Mutating a minibinder against the PurS subunit

The target is the phosphoribosylformylglycinamidine synthase subunit PurS from Bacillota: MTKVNVIITPKGSILDPHGRAGEAALKSRGYAVERVRVGKFIEVTVPEEDREKAKALVDKFCTELLVNQAMEDYRLEVEE

The starting design is an 88-residue minibinder: ESRGKIVIRIYRRGNEVEIELKYEDENGDVLLVMRLRIEFLFKGDEEELEDFFEDGEEDFEEFLEIFADPIQEFMELFRKLIERLLRS

The binder's third strand pairs, backbone to backbone, with the target strand running from Glu34 to Thr45. Its second helix lies across two helical stretches of the target, one bearing His18, Leu26 and Arg29, the other Phe61, Glu64, Leu65 and Leu66. All structures and changes in binding described here come from computation, not experiment. Each mutant alters the template, the best binder so far, and is compared with it. Mutations come in groups, so single effects can only be inferred.

F74Y+L77T+R84H is predicted to weaken binding. In the binder's second helix, Tyr74 loses the phenylalanine's contact with target Lys40, and Thr77 meets target Leu66 instead of Leu65. His84 stays against target Phe61 but lacks the arginine's salt bridge to Glu64. Any of these could contribute, and the template is unchanged.

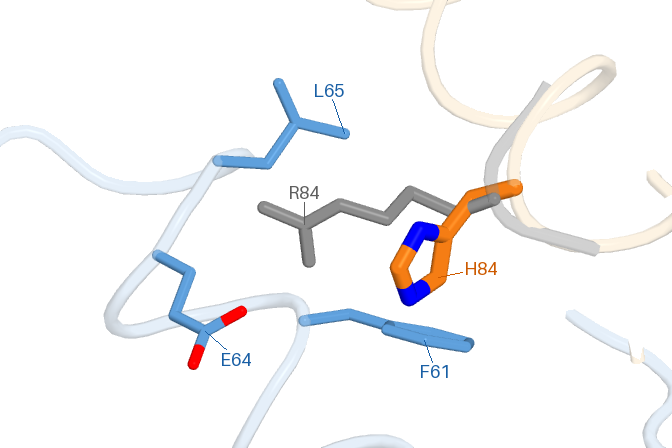
R84H near target Phe61, Glu64 and Leu65, with the old side chain gray, the new one orange and target residues blue. Here and below, any dashes link polar atoms that lie close in one sampled model; the text goes by what most predictions agree on, which may be fewer bonds.

With R35I+L41D+L77Q, the modelled interaction gets stronger. On the binder strand, Ile35 trades a salt bridge with target Glu43 for nonpolar contact with Phe41. Asp41 keeps its backbone pairing and places a negative charge by target Arg35. Gln77, replacing a leucine that only rested against target Leu65, hydrogen-bonds to that residue's backbone and to Lys40 while touching Leu66. This mutant becomes the template.

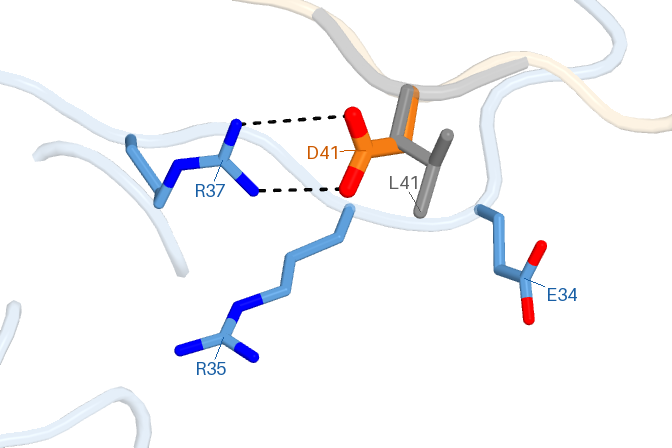
L41D near target Glu34, Arg35 and Arg37.

I35E+K43W+L85H scores below the new template. Binder Glu35 still meets target Phe41, though a charge suits that ring less, and Trp43 adds contact with target Ala32. At the helix end, His85 loses the leucine's contact with target Val44, and neighbouring binder Arg84 leaves target Phe61 and Glu64. A polar ring may fit this nonpolar patch poorly.

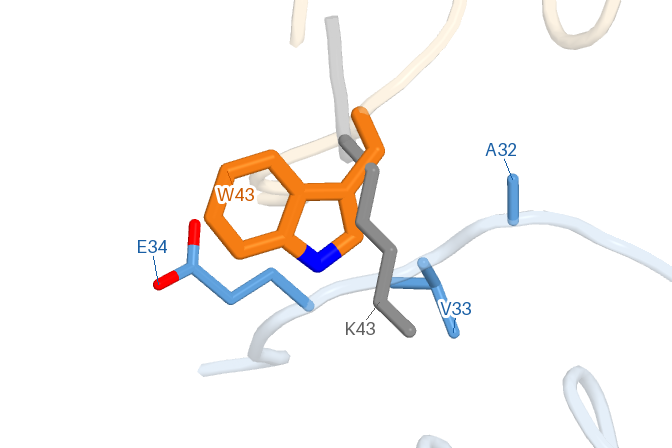
K43W near target Ala32, Val33 and Glu34.

K43W+I66S+L81V is predicted to bind worse. The binder's Trp43 hydrogen-bonds to target Glu34. Ser66 hydrogen-bonds to target Arg29 but gives up the isoleucine's contacts with Gly22 and Ala25, while Val81 reaches target Phe61 and Leu66 with a shorter side chain. The new polar bonds may not repay the lost nonpolar bulk.

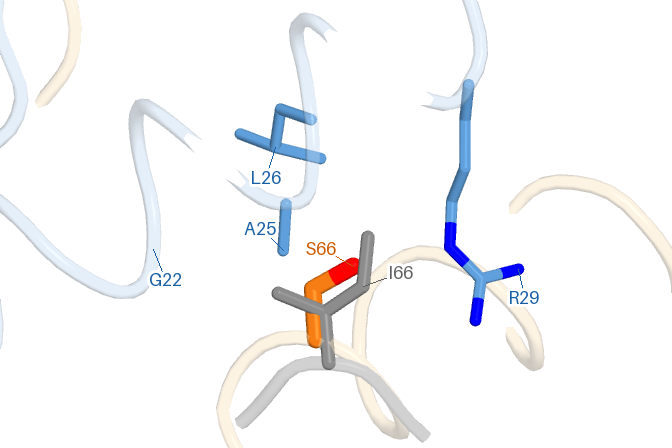
I66S near target Gly22, Ala25, Leu26 and Arg29.

R37S+F40Y+K43L leaves predicted binding about the same, and the template stays. Binder Ser37 bonds to target Gly39 through its backbone, just as arginine did. Tyr40 loses target Leu26 but keeps Val33 and Val36, and Leu43 lies against target Ala32 and Glu34. Neither of the binder's two replaced positive charges appears essential.

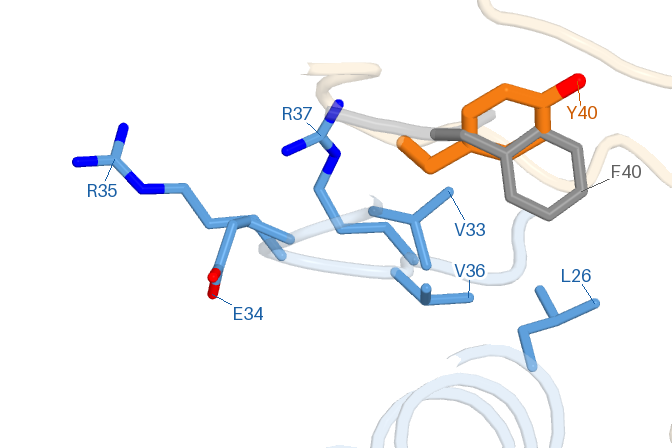
F40Y near target Leu26 and Val33 through Arg37.

L32V+F40I+S88Q is predicted to strengthen binding. Binder Val32 only grazes target Val44, which leucine contacted fully. Ile40 gives up target Val33 but holds Leu26 and Val36, while binder Ile38 and Phe42 gain target Val38 and Tyr31, respectively. Gln88 reaches target Pro47 and Leu57, where serine had no lasting partner. A better-seated strand and a longer reach could both help, and this mutant becomes the template.

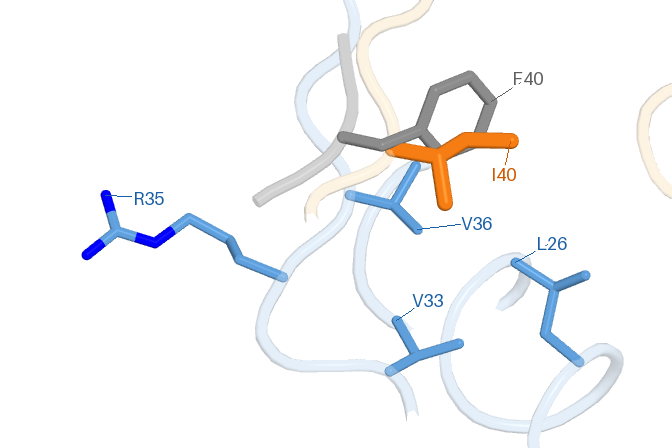
F40I near target Leu26, Val33, Arg35 and Val36.

For F42W+K80S+L81R, predicted binding is much weaker. Binder Trp42 preserves the contacts with target Tyr31 and Val33, but Ser80 loses target Leu65, and Arg81 loses target Phe61 and Leu66. Putting a charge where leucine met a hydrophobic surface is a likely cost.

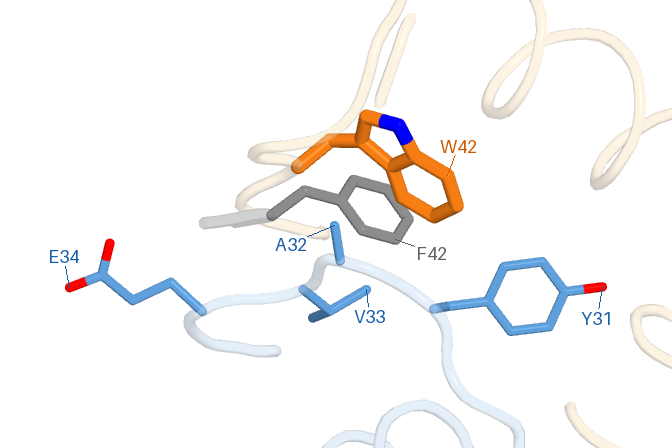
F42W near target Tyr31, Ala32, Val33 and Glu34.

I38Q+F67S+R84L scores far below the template. Binder Gln38 only brushes target Val38, and Ser67 largely abandons the phenylalanine's contacts with target Gly22 and Val36. Leu84 keeps target Phe61 without the Glu64 salt bridge. The two polar replacements plausibly loosen the nonpolar interior where the binder's strand and helix meet the target.

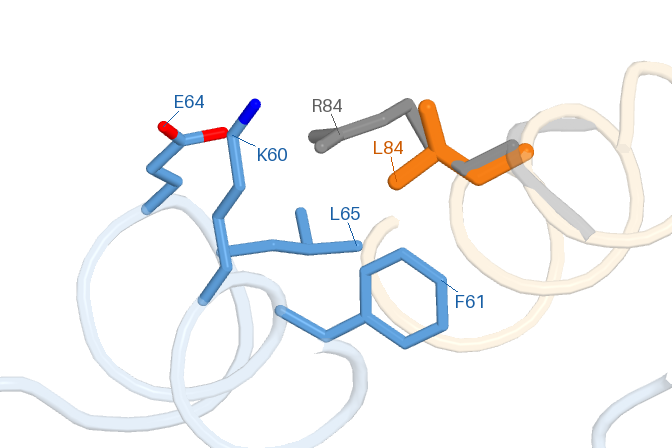
R84L near target Lys60, Phe61, Glu64 and Leu65.

With V33E+E73Y+Q77N, the modelled interaction gets weaker. Binder Glu33 keeps its backbone pairing with target Glu43 but brings like charges together. Tyr73 loses the hydrogen bond to target His18. Asn77, one carbon shorter than glutamine, no longer bonds to the backbone of target Leu65 and scarcely reaches Leu66.

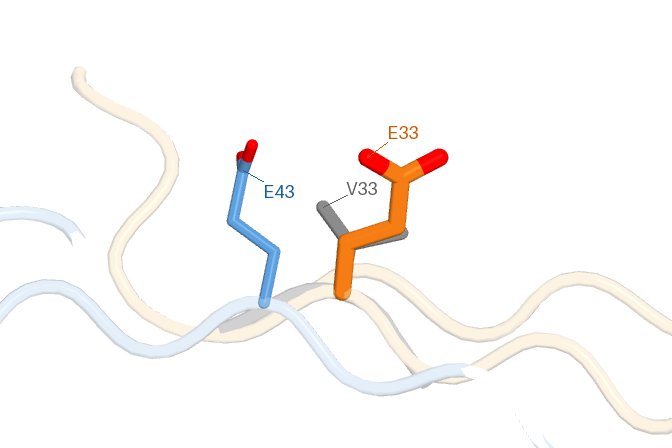
V33E near target Glu43.

V32Q+E62R+K80R is predicted to bind worse. Binder Gln32 gains contact with target Val44 and Thr45, but neighbouring Leu31 loses its regular strand pairing with that threonine. Arg62 still hydrogen-bonds to target Tyr31, yet the charge reversal removes the salt bridge to Arg29. Arg80 meets target Leu65 as lysine did, so the other two mutations are likelier causes.

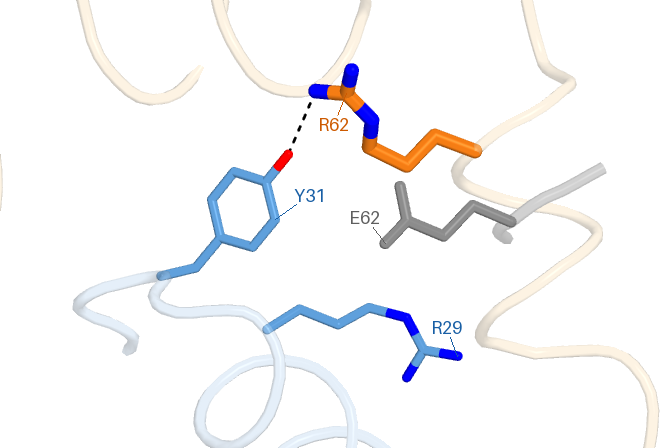
E62R near target Arg29 and Tyr31.

V30I+E39Y+L81A is predicted to weaken binding greatly. Binder Ile30, like valine, hardly meets target Thr45. Tyr39 lies against target Arg37 but cannot form the glutamate's salt bridge, and Ala81 is too short to cover target Phe61 and Leu66. Both a charge pair and a hydrophobic contact are therefore lost.

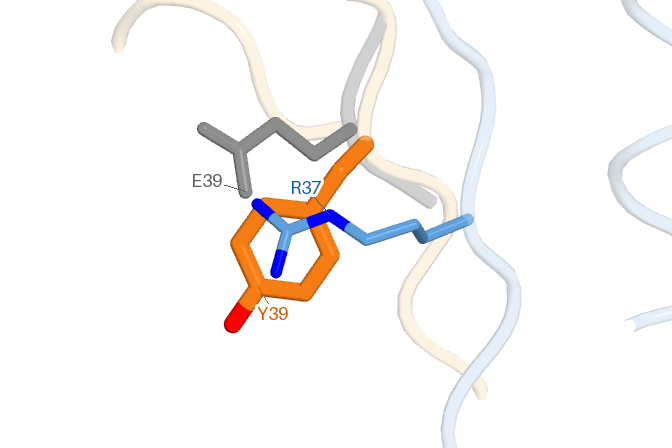
E39Y near target Arg37.

F74W+K80M+L81A also scores far below the template. Binder Trp74 retains target Lys40, whereas Met80 only skims target Leu65 and Ala81 again leaves Phe61 and Leu66 largely uncovered. Every mutant that replaces binder Leu81 fares worse, which suggests that its size and nonpolar character both matter.

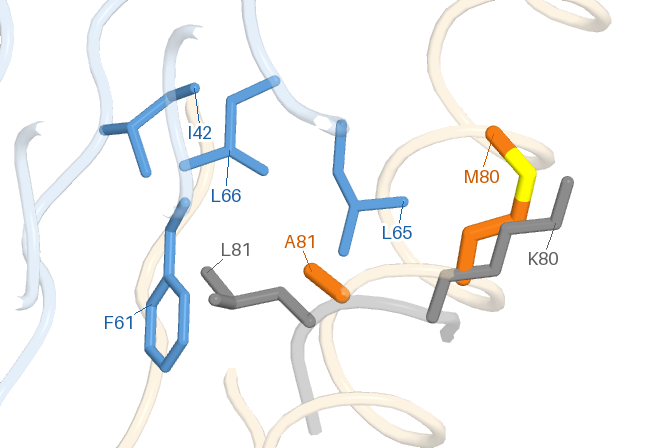
L81A and K80M near target Ile42, Phe61, Leu65 and Leu66.

D41R+E62D+I66T has no clear effect on predicted binding and is not adopted. Binder Arg41 loses a salt bridge to target Arg37 and sits near the like-charged Arg35. Asp62 keeps the salt bridge to target Arg29 but loses Tyr31, and Thr66 gives up most of the isoleucine's contacts. New contacts, including a salt bridge from binder Glu39 to target Arg35, may compensate, but do not fully explain this tolerance.

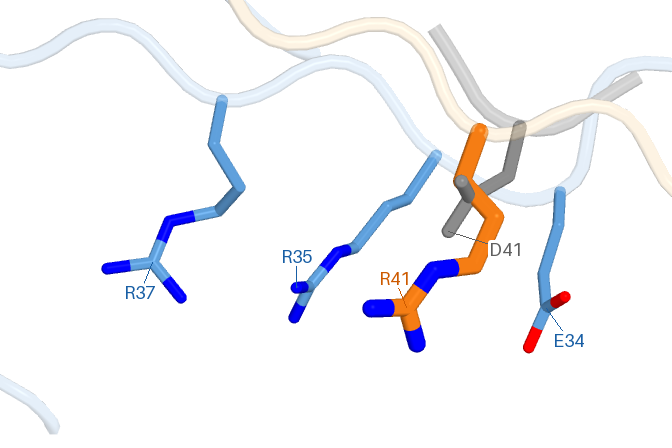
D41R near target Glu34, Arg35 and Arg37.

For R37G+D41E+R84Q, predicted binding is weaker. Binder Glu41 forms its salt bridge with target Arg35 instead of Arg37, and Gln84 touches target Phe61 and Leu65 but loses the salt bridge to Glu64. Gly37 keeps its backbone bond, but glycine favors strands poorly, which may be why adjacent binder Ile38 loses target Val38.

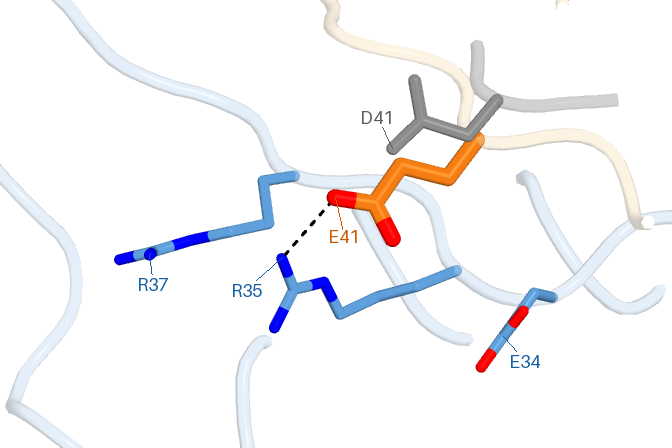
D41E near target Glu34, Arg35 and Arg37.

K43L+P70V+R84L scores level with the template, which is retained. Binder Leu43 reproduces the lysine's contacts with target Ala32 through Glu34, and Val70 meets target His18 as proline did. Leu84 keeps target Phe61 without the Glu64 salt bridge. That bridge thus seems dispensable, pointing to I38Q and F67S as the main costs in the earlier mutant with R84L.

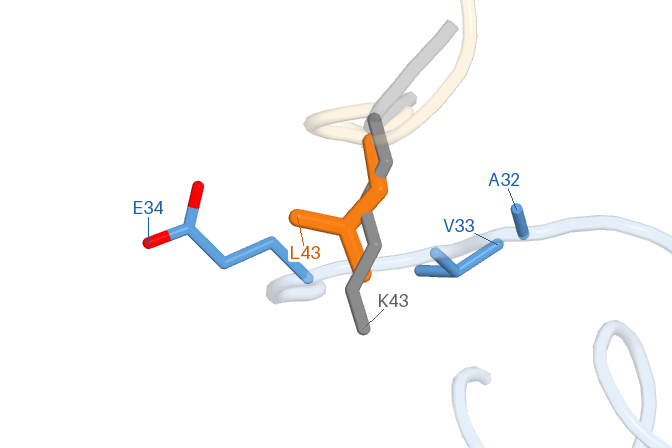
K43L near target Ala32, Val33 and Glu34.

With F42L+F52Y+L85I, the modelled interaction gets weaker. Binder Leu42 no longer reaches target Tyr31, Tyr52 loses target Leu26, and Ile85 exchanges target Val46 for Phe61. The binder's Glu48 and Glu62 also lose hydrogen bonds to target Ala32 and Tyr31, respectively, suggesting that the two phenylalanines help organize this end of the interface.

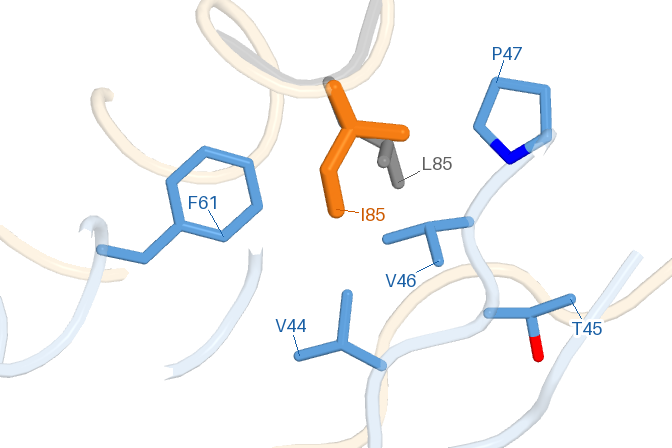
L85I near target Val44, Thr45, Val46, Pro47 and Phe61.

L31I+L36Q+K80L is predicted to weaken binding. Binder Ile31 keeps its backbone pairing with target Thr45 but loses the leucine's additional contact there. Gln36 shifts from target Lys40 to Val38, putting a polar group against a nonpolar one. Leu80 still meets target Leu65, so the strand mutations are the more evident suspects.

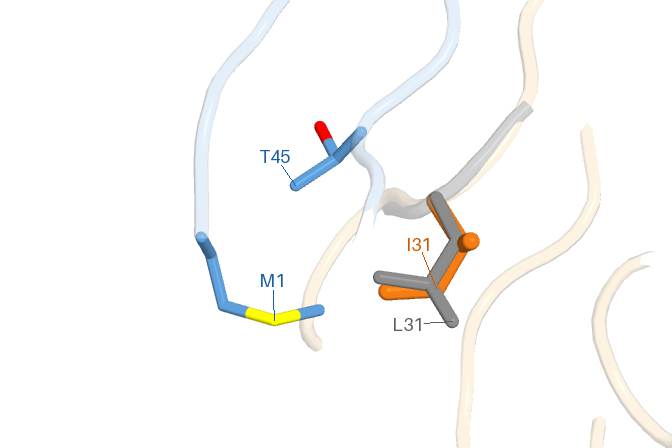
L31I near target Met1 and Thr45.

L31N+E39T+D41R is predicted to bind much worse. Binder Asn31 retains only its backbone pairing with target Thr45. Thr39 and Arg41 both lose salt bridges to target Arg37, and Arg41 approaches the positive Arg35. D41R was tolerated while binder Glu39 remained, so this basic patch may need at least one acidic partner.

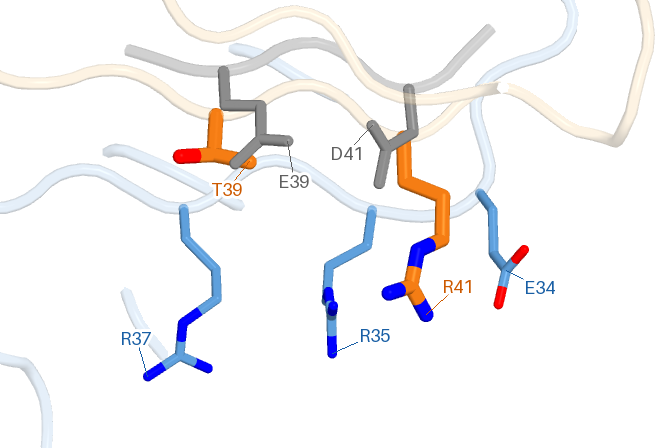
D41R and E39T near target Glu34, Arg35 and Arg37.

For L36R+F42L+F52Y, predicted binding is far weaker. Binder Leu42 and Tyr52 again lose target Tyr31 and Leu26, respectively, while Arg36 puts a positive charge beside target Lys40, where leucine had rested. The drop exceeds that of the same pair combined with L85I, consistent with added repulsion.

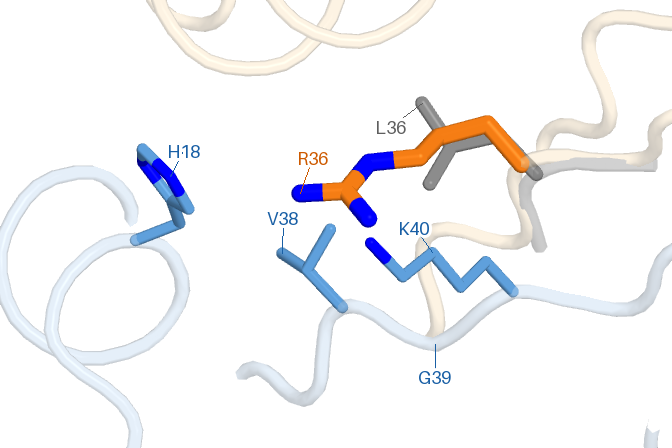
L36R near target His18, Val38, Gly39 and Lys40.

The best design carries R35I+L41D+L77Q and L32V+F40I+S88Q. It scores far above the starting design, and its interface is predicted with confidence: ESRGKIVIRIYRRGNEVEIELKYEDENGDVLVVMILRIEIDFKGDEEELEDFFEDGEEDFEEFLEIFADPIQEFMEQFRKLIERLLRQ

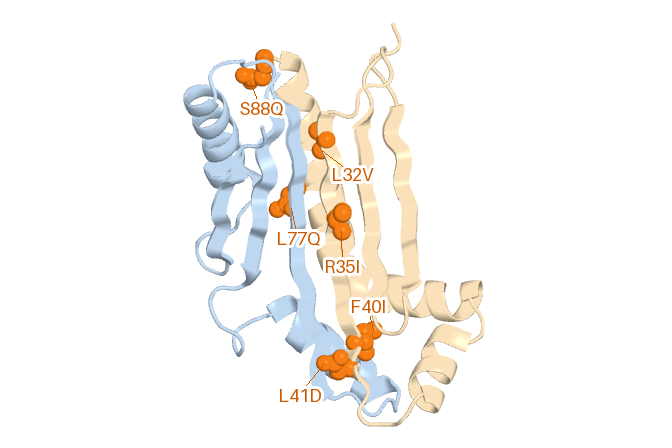
The final complex, with the target pale blue, the binder pale orange and side chains that differ from the start as orange spheres.

The predictions favor a binder whose strand pairs with the target from Ala32 to Thr45 and presents nonpolar side chains, especially Leu31, Leu36, Ile38, Ile40 and Phe42. Binder Phe52 and Phe67 extend this surface over target Leu26, Tyr31 and Val36. At the other end, full-sized hydrophobic residues appear to suit binder positions 81 and 85, with Leu81 against target Phe61 and Leu66 the best-supported case. The mutants with stronger predicted binding also bring Ile35 against target Phe41, Gln77 to the target's Leu65 backbone and Gln88 to target Pro47 and Leu57, though none is tested alone.

Acidic residues are favored opposite the target's arginines: binder position 39, supported by 41, for Arg35 and Arg37, and position 62 for Arg29. The binder tolerates serine at 37, valine at 70 and leucine at 43 and 84. The predictions disfavor shrinking or charging Leu81, making the nonpolar interior polar, glycine in the paired strand, and like charges beside target Lys40 or Glu43.